The target was peroxisomal membrane protein 2 from Hemiptera, and the sequence used may be a single domain of it.

Target sequence: MSMSKPANILFDLVGSYFAALYTNPIRTKAFTSCTITLLGNYVSQKIQKSRSFDQDVFIAFGLYGLIFGGTIPHFFFNFLEKSVPGDSRIGALKQFLIERLIYAPLYQAFSLYALARFEGKTHEDAVSNMSKLYLPVLKANWYYLSLFQYINFRMVPPMLKVLYVNLIGFFWSIFLSYKKSRAMDKKKDAKKAVGKRL

Starting binder, an 83-residue minibinder: HEEDDDESDENLSPEQKEARRRLREALQAEIIKIAAYFAALLKERYEIAKKESPEAAEMVAAVYVIVQTFFFPLYLLVEVQLN

Predicted complex (target, then binder):
């Protein structure tokens, strides 16, 4: 190998990850999702200047990633490959449209609810949070992430599609946390104005 | 706290704003250099993999796509955080 020693170590690690994906795809994808969602939430909380670290939210993201973040996409992508093979441009386009128009709306509702429940919110609070955030977050998902998902279905082999969407989720969780922080700041300012009377 | 500015709660002096701008540009330049380094590294590995098999070359191409795709949101993260 004519490559540097650090490059050789890197490619050995990548090869080991591929081997793990091949031997036990669900376990590997669950651990990958857990790791990525923990890191994404950690970064998103450290970026929020006015808040202390919330361990309950951190654990909730990790638990979500472990149970759902690798497994649900695994079965969805497997279903897509059986139903609409992605080998051609037309097949990739069909997979993209199914993901964007059917899977993303359903998964968005599920993920908002499940994360709220893992954070310890009651059913009523989780449904209320979902009601407020669903449409804005879904619109933002379509607006910002559609090109990323098109690349996924056109250029990423099925074995790696879950890793790819977990990487999307990393940056997406930072984006959502940033938007949540701004929304809470607005409510705080509104309550301060009203609270002067009480 | 600045009502119209979602970037910072601080009133920064012109010197402090310039320092943040310089840091932002330096970090973004490093991200571009690292992306170019990995692009070159993966292109070299791709040529080796082509000699091994078409399947090996395809996997290196997939790694290239993933790595290069996600430098863009990393660049944007620095833009948002330090602007």
């Amino acid at each position: 190998m004519s490559m540097s020693k650090p490059a050789n170590i890197l490619f050995d690690l990548v090869g080991s990850y591929f081997a793990a994906l091949y031997t036990n795809p669900i376990r590997t994808k669950a651990f990958t999702s857990c790791t990525i969602t923990l890191l994404g939430n950690y970064v998103s909380q450290k970026i929020q200047k006015s808040r202390s670290f919330d361990q309950d939210v951190f654990i909730a993201f990790g638990l979500y990633g472990l149970i759902f973040g690798g497994t649900i996409p695994h079965f969805f992508f497997n279903f897509l490959e059986k139903s609409v093979p992605g080998d051609s441009r037309i097949g990739a386009l069909k997979q993209f449209l199914i993901e964007r128009l059917i899977y993303a709306p359903l998964y968005q509702a599920f993920s908002l609810y499940a994360l709220a429940r893992f954070e310890g919110k009651t059913h009523e609070d989780a449904v209320s949070n979902m009601s407020k955030l669903y449409l804005p977050v879904l619109k933002a998902n379509w607006y910002y992430l559609s090109l990323f998902q098109y690349i996924n279905f056109r250029m990423v082999p099925p074995m790696l599609k879950v890793l790819y969407v977990n990487l999307i989720g990393f940056f997406w969780s930072i984006f959502l946390s940033y938007k949540k922080s701004r929304a809470m700041d607005k409510k705080k300012d509104a309550k301060k104005a009203v609270g002067k009377r009480l | 706290h600045e009502e119209d500015d979602d970037e910072s709660d601080e009133n920064l002096s012109p010197e402090q704003k310039e320092a943040r701008r310089r840091l932002r540009e330096a970090l973004q330049a490093e991200i571009i250099k690292i992306a170019a380094y990995f692009a070159a590294l993966l292109k070299e590995r791709y040529e080796i993999a082509k000699k091994e098999s078409p399947e090996a070359a395809e996997m290196v191409a997939a790694v290239y796509v993933i790595v290069q795709t996600f430098f863009f949101p990393l660049y944007l993260l620095v833009e948002v955080q330090l602007n």

The structures described here, and the effect of each substitution on binding, were computed with a structure prediction model and not measured in the laboratory.

Trial 1 tested histidine in place of Leu74, a residue in the binder's third helix. The substitution was predicted to destabilize the complex severely, and the starting design remained the best so far. Leu74 had rested against the target's Phe171. With histidine, the model could not place the interface reliably, so the new contacts cannot be read. A likely reason is polarity: histidine is more costly than leucine to bury against a phenylalanine ring.

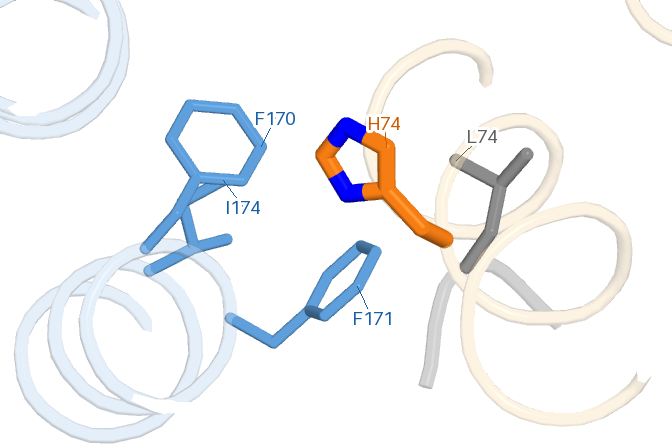
Histidine in place of Leu74, with the old side chain in gray, the new one in orange and the target's Phe170, Phe171 and Ile174 in blue. The close-ups each come from a single predicted structure, whose polar contacts are dashed; the text follows the consensus of the predictions, so the two can differ.

Trial 2 moved to the second helix, with phenylalanine in place of Leu41. Computed binding fell sharply, and the substitution was not kept. Leu41 had touched the target's Met3, Ala7 and Phe11. Phenylalanine still reached Ala7 and Phe11 but lost Met3, and the binder's Ile48, further along the same helix, lost Met3 as well. Both side chains are hydrophobic, so the larger size of the ring is the likelier problem, perhaps because it held this helix away from the start of the target chain.

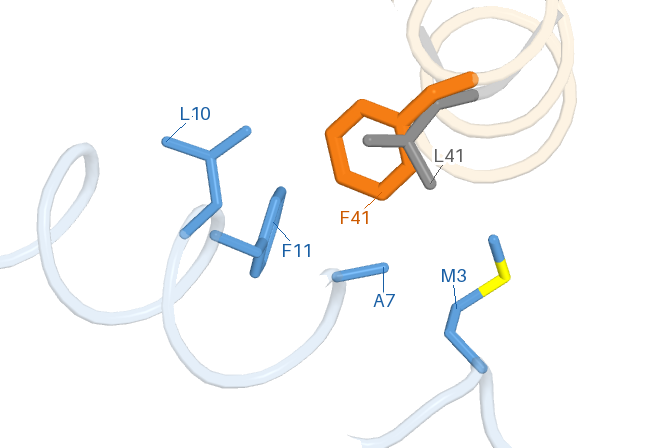
Phenylalanine in place of Leu41, shown with the target's Met3, Ala7, Leu10 and Phe11.

Trial 3 put glutamate in place of Asp6, in the first helix. The change was predicted to be tolerated, with computed binding about the same, and the best design so far stood unchanged. Neither the aspartate nor the glutamate had a lasting contact with the target. The two residues carry the same negative charge and differ only slightly in length, so little effect would be expected at a position away from the interface.

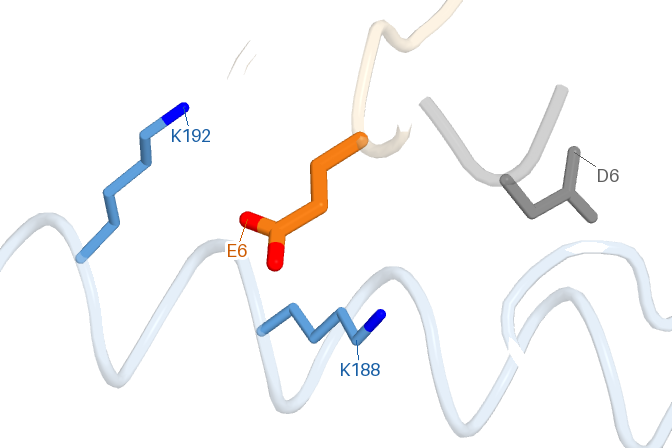
Glutamate in place of Asp6, with the old binder laid onto the new pose and the target's Lys188 and Lys192 shown.

Trial 4 combined two substitutions: isoleucine in place of Leu41 in the second helix, and glutamate in place of Ile66 in the third. Together they were predicted to be highly damaging, and neither was carried forward. Before the change, Leu41 had met Met3, Ala7 and Phe11 of the target, while Ile66 had met Val156 and Leu160. The model gave no dependable arrangement for the variant, so neither new side chain can be assigned contacts. A negative charge facing Val156 and Leu160 is a plausible cause, but the trial cannot separate it from the effect of isoleucine.

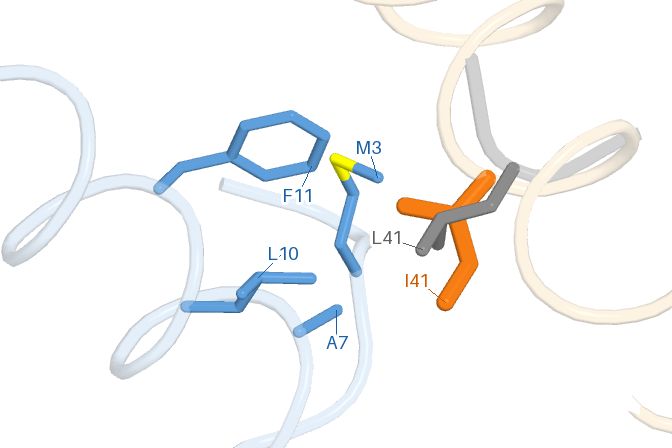
Isoleucine in place of Leu41, with the variant laid onto the earlier design's pose and the target's Met3, Ala7, Leu10 and Phe11 shown.

Trial 5 also paired two substitutions, both in the third helix: leucine in place of Pro73 and isoleucine in place of Val80. The pair was predicted to be advantageous, by a clear margin, and both residues were carried forward in a new best design. Leu73 kept the proline's contacts with the target's Phe148 and Phe171, and Ile80 kept valine's contact with Tyr178. Around them, Glu58 gained Pro157, Met59 gained Leu160 and Ile66 gained Tyr164, while Phe70 gave up Phe148, Tyr164 and Ile168. Proline cannot supply the backbone hydrogen bond usual within a helix, so its removal may have helped the helix to settle, although the pair does not show which substitution mattered.

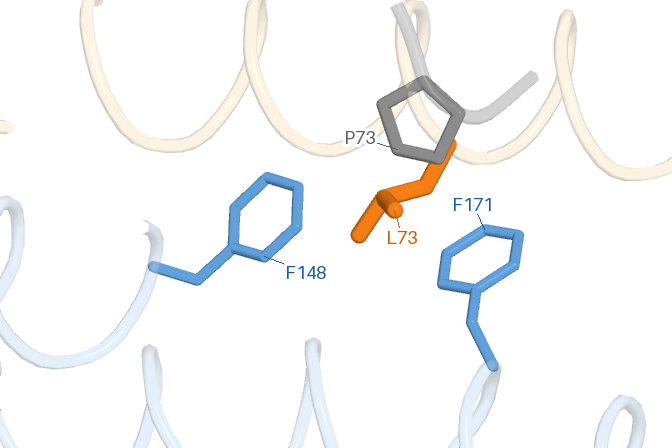
Leucine in place of Pro73, shown with the target's Phe148 and Phe171.

Trial 6 introduced tyrosine in place of Leu41 and phenylalanine in place of the newly acquired Leu73. Computed binding went down by a large amount, and the best design so far was retained. Tyr41 made only slight contact with Phe11, where leucine had engaged Met3, Ala7 and Phe11. Phe73 still touched Phe148 and Phe171. Elsewhere, Leu42 and Arg45 both lost Phe11, and Met59 lost Leu160, against a single gain from Val65 to Tyr164. The losses near Phe11 suggest that the bulkier, more polar tyrosine fitted poorly, but the share due to Phe73 is unknown.

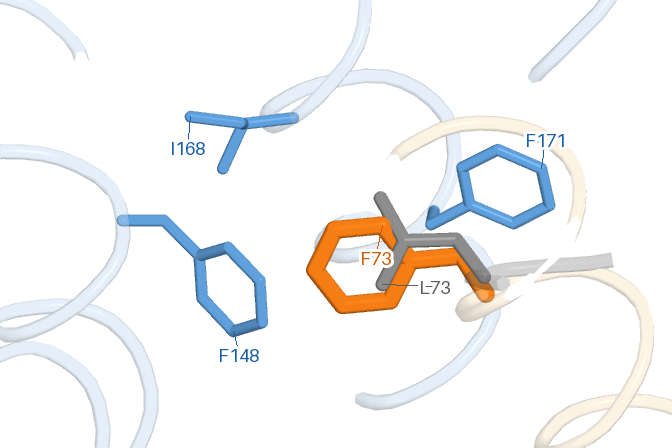
Phenylalanine in place of Leu73, shown with the target's Phe148, Ile168 and Phe171.

Trial 7 placed arginine in place of Leu42, in the second helix, and tyrosine in place of Ala62, in the third. This pair was predicted to destabilize the complex strongly, and the design reverted to Leu42 and Ala62. Leu42 had lain against the target's Phe11, and Ala62 against Pro157. No trustworthy placement was obtained for either replacement. The variant brought a positive charge to a hydrophobic contact and a large ring to a spot occupied by a very small side chain; either could account for the drop, and the trial does not say which did.

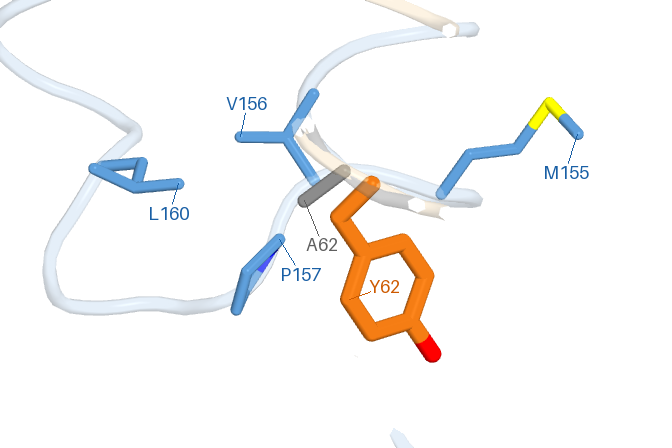
Tyrosine in place of Ala62, shown with the target's Met155, Val156, Pro157 and Leu160.

Trial 8 joined aspartate in place of Glu58, near the start of the third helix, to phenylalanine in place of Leu73. The combination was predicted to be very damaging and was discarded. Glu58 had touched Pro157 of the target, whereas the shorter Asp58 had no steady contact. Phe73 again kept Phe148 and Phe171, but Leu77, one turn further along, lost Phe171. One reading is that the phenylalanine was too large for its surroundings and disturbed its neighbor, though the aspartate may have contributed.

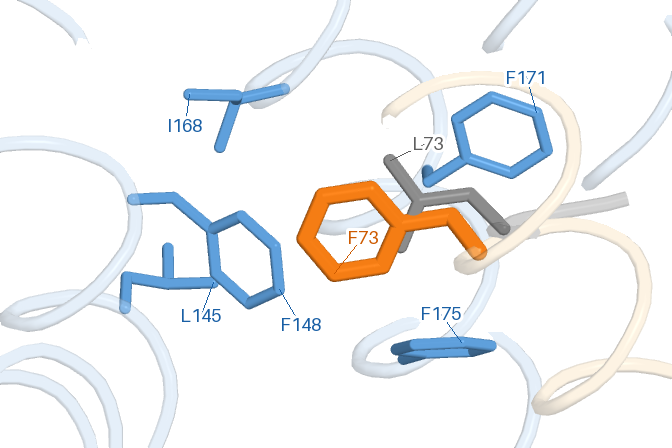
Phenylalanine in place of Leu73, shown with the target's Leu145, Phe148, Ile168, Phe171 and Phe175.

Trial 9 set lysine in place of Glu58 and returned position 80 to valine, in place of Ile80. Computed binding hardly moved, and the best design so far kept its glutamate and isoleucine. Lys58 only grazed Pro157, a weaker contact than glutamate had made. Val80 still lay against Tyr178 and added a hydrogen bond to it from the binder's backbone. Since proline is uncharged, reversing the charge beside it may have mattered little.

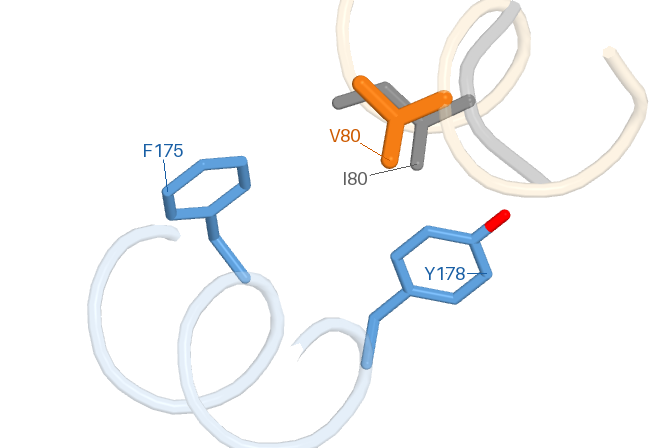
Valine in place of Ile80, shown with the target's Phe175 and Tyr178.

Trial 10 examined position 58 alone, with arginine in place of Glu58. It was predicted to be tolerated, leaving binding about the same, and the best design so far was not replaced. The glutamate's contact with Pro157 disappeared, and arginine formed no steady one of its own. That the loss cost so little suggests that this contact contributed little to the predicted binding.

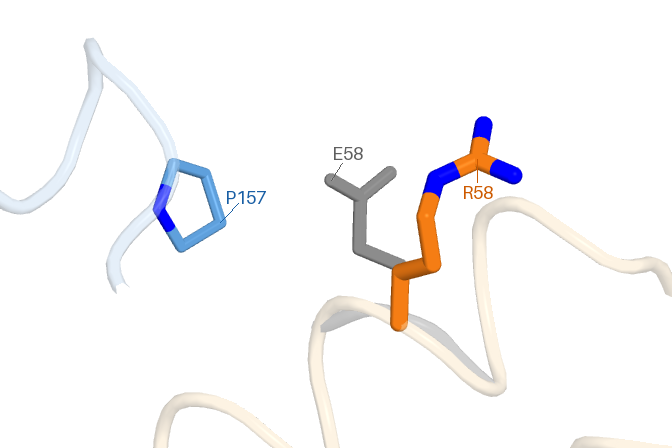
Arginine in place of Glu58, shown with the target's Pro157.

Trial 11 tested leucine in place of Phe70, midway along the third helix. The substitution was predicted to weaken binding greatly, and Phe70 was kept. Leucine still met the same two target residues, Leu167 and Phe171, and the binder's Leu73 even gained Ile168. Against this, Met59 lost Leu160 and Gln81 lost Ile47. The smaller side chain, without an aromatic ring, probably filled the space beside Phe171 less well, even though the list of direct contacts did not change.

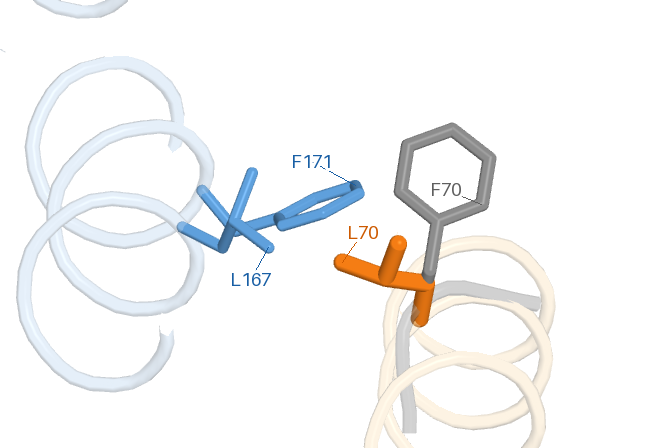
Leucine in place of Phe70, shown with the target's Leu167 and Phe171.

Trial 12 brought valine in place of Ile66 together with tryptophan in place of Leu74. Computed binding went down, plainly but less drastically than in the trial before, and both original residues stayed. Val66 made only light contact with Leu160, Leu163, Tyr164 and Leu167, where isoleucine had rested firmly on Leu160 and Tyr164. Trp74 kept Phe171. The binder also shifted on the target: Glu58 lost Pro157, Met59 lost Leu160, and Gln81 exchanged Ile47 for Tyr178. Valine is smaller than isoleucine and tryptophan much larger than leucine, so a poorer fit is plausible at either position, and the two effects cannot be divided.

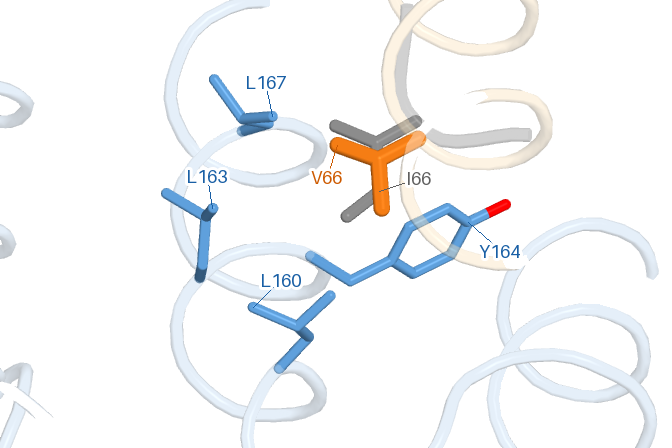
Valine in place of Ile66, shown with the target's Leu160, Leu163, Tyr164 and Leu167.

Trial 13 tried glycine in place of Ala62, in the third helix. It was predicted to stabilize the complex, a clear improvement, and Gly62 joined Leu73 and Ile80 in a new best design. Alanine had rested against Pro157; glycine made only faint contact with Met155, Pro157 and Leu160. Nearby, Met59 gained Met159, while Phe70 lost Leu167. The contacts do not fully explain the gain, but removing even a small side chain may have let the surrounding residues fit the target more closely.

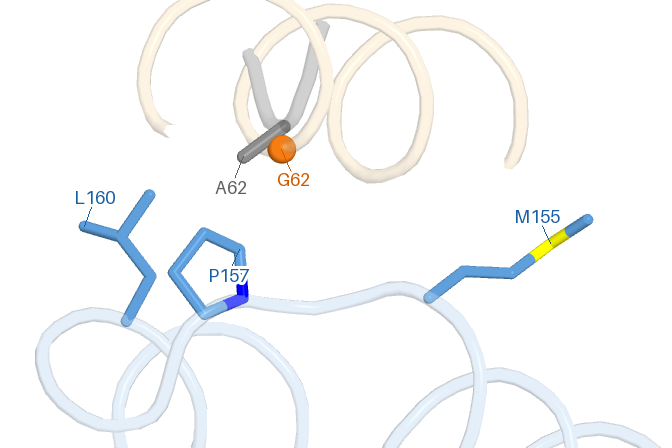
Glycine in place of Ala62, shown with the target's Met155, Pro157 and Leu160.

Trial 14 returned to position 73, with aspartate in place of Leu73. Binding was predicted to be clearly weaker, and the leucine was retained. Asp73 remained in contact with Phe148 and Phe171, so proximity alone did not preserve the interaction. Leu77 moved from Phe171 to Phe175, and Gln81 lost Ile47. The likely fault is the negative charge, which is poorly suited to burial between two phenylalanines.

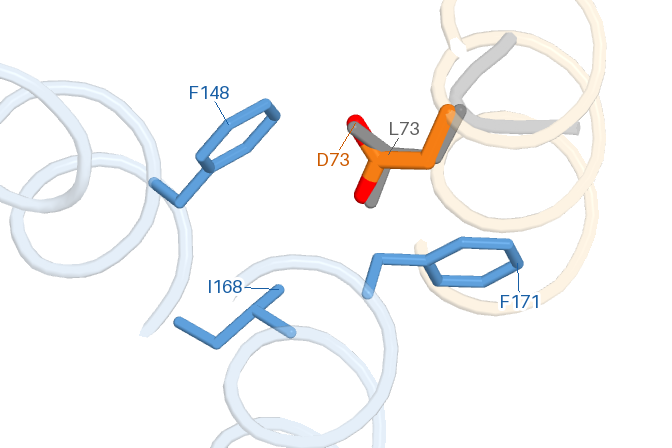
Aspartate in place of Leu73, shown with the target's Phe148, Ile168 and Phe171.

Trial 15 put phenylalanine in place of Met59, near the start of the third helix. The substitution was predicted to be damaging, to a plain but not extreme degree, and Met59 stayed. Methionine had touched Phe18, Pro157, Met159 and Leu160; phenylalanine kept all but Pro157, and in the second helix Leu42 lost Phe11. Methionine's flexible chain may adapt to this mixed surface better than a rigid ring.

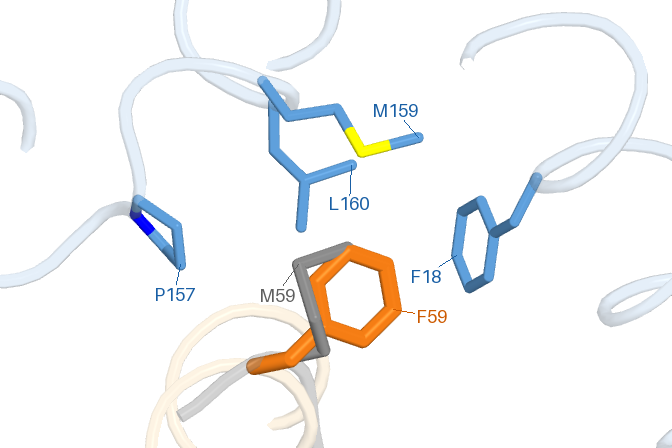
Phenylalanine in place of Met59, shown with the target's Phe18, Pro157, Met159 and Leu160.

Trial 16 combined aspartate in place of Glu2, in the first helix, with valine in place of Ile80. The pair was predicted to be tolerated, with no meaningful change in binding, and neither substitution was adopted. Position 2 had no steady contact with the target before or after. Val80 kept Tyr178 but lost the contact that isoleucine had made with Phe175. Both are hydrophobic and similar in shape, which may be why the shorter one served about as well.

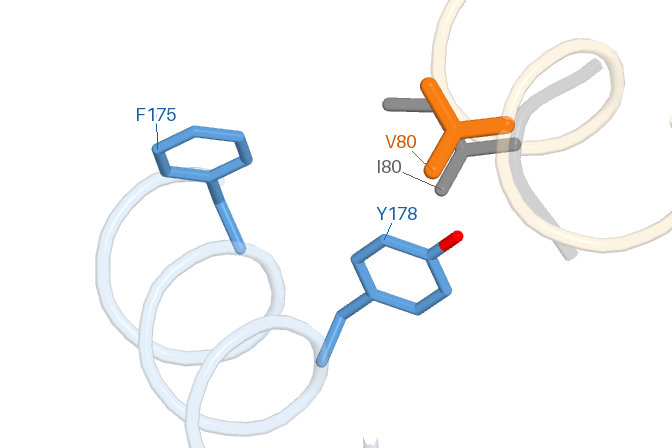
Valine in place of Ile80, shown with the target's Phe175 and Tyr178.

The best design overall was therefore the one reached in trial 13, which differs from the starting binder by leucine at position 73, isoleucine at 80 and glycine at 62. Its predicted binding was far better than that of the start, and the model placed its interface with confidence.

Final binder: HEEDDDESDENLSPEQKEARRRLREALQAEIIKIAAYFAALLKERYEIAKKESPEAAEMVAGVYVIVQTFFFLLYLLVEIQLN

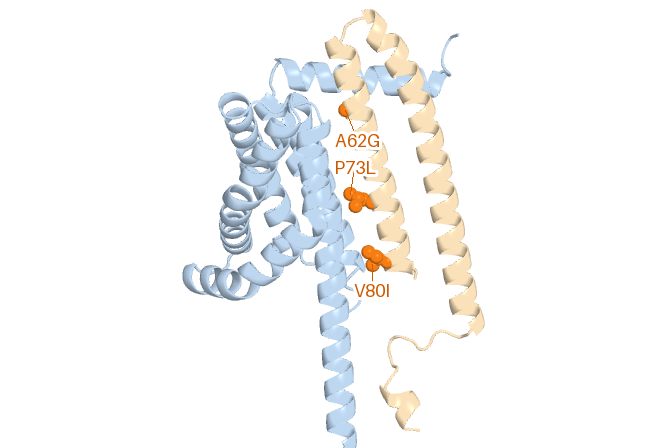
The whole final complex, with the target in pale blue, the binder in pale orange and the side chains that differ from the start as orange spheres.

Taken together, the predictions favor a binder that offers this target a closely fitted hydrophobic surface from two helices. In the second helix, Leu41 meets Met3, Ala7 and Phe11. Leucine is the safest choice there: phenylalanine alone was predicted to be highly damaging, and isoleucine and tyrosine each appeared in pairs that fared badly. Leu42 also touches Phe11, and the one pair that placed arginine there failed in the computation.

The third helix carries most of the interface. Position 73, facing Phe148 and Phe171, favors a medium-sized aliphatic side chain. Aspartate weakened predicted binding by itself, and both pairs containing phenylalanine did so strongly. Leucine arrived with isoleucine at position 80, but valine at 80 was later tolerated in two pairs, which hints that leucine at 73 brought most of that gain. Phe70 should keep its aromatic ring, and Leu74 should not become histidine; tryptophan there is doubtful, having been tried only in a pair. Met59 is preferred to phenylalanine. Ile66 is best left alone, since its valine and glutamate variants both came in weaker pairs.

Near Pro157, small size is favored at position 62, where glycine surpassed alanine. Position 58 accepts glutamate or arginine, and probably lysine, so its charge seems to matter little. Positions 2 and 6, away from the interface, offer little to gain from such conservative changes. Above all, the predictions advise against placing charge or excess bulk where the binder meets the target's hydrophobic side chains, and they show that keeping a contact does not guarantee keeping the predicted affinity.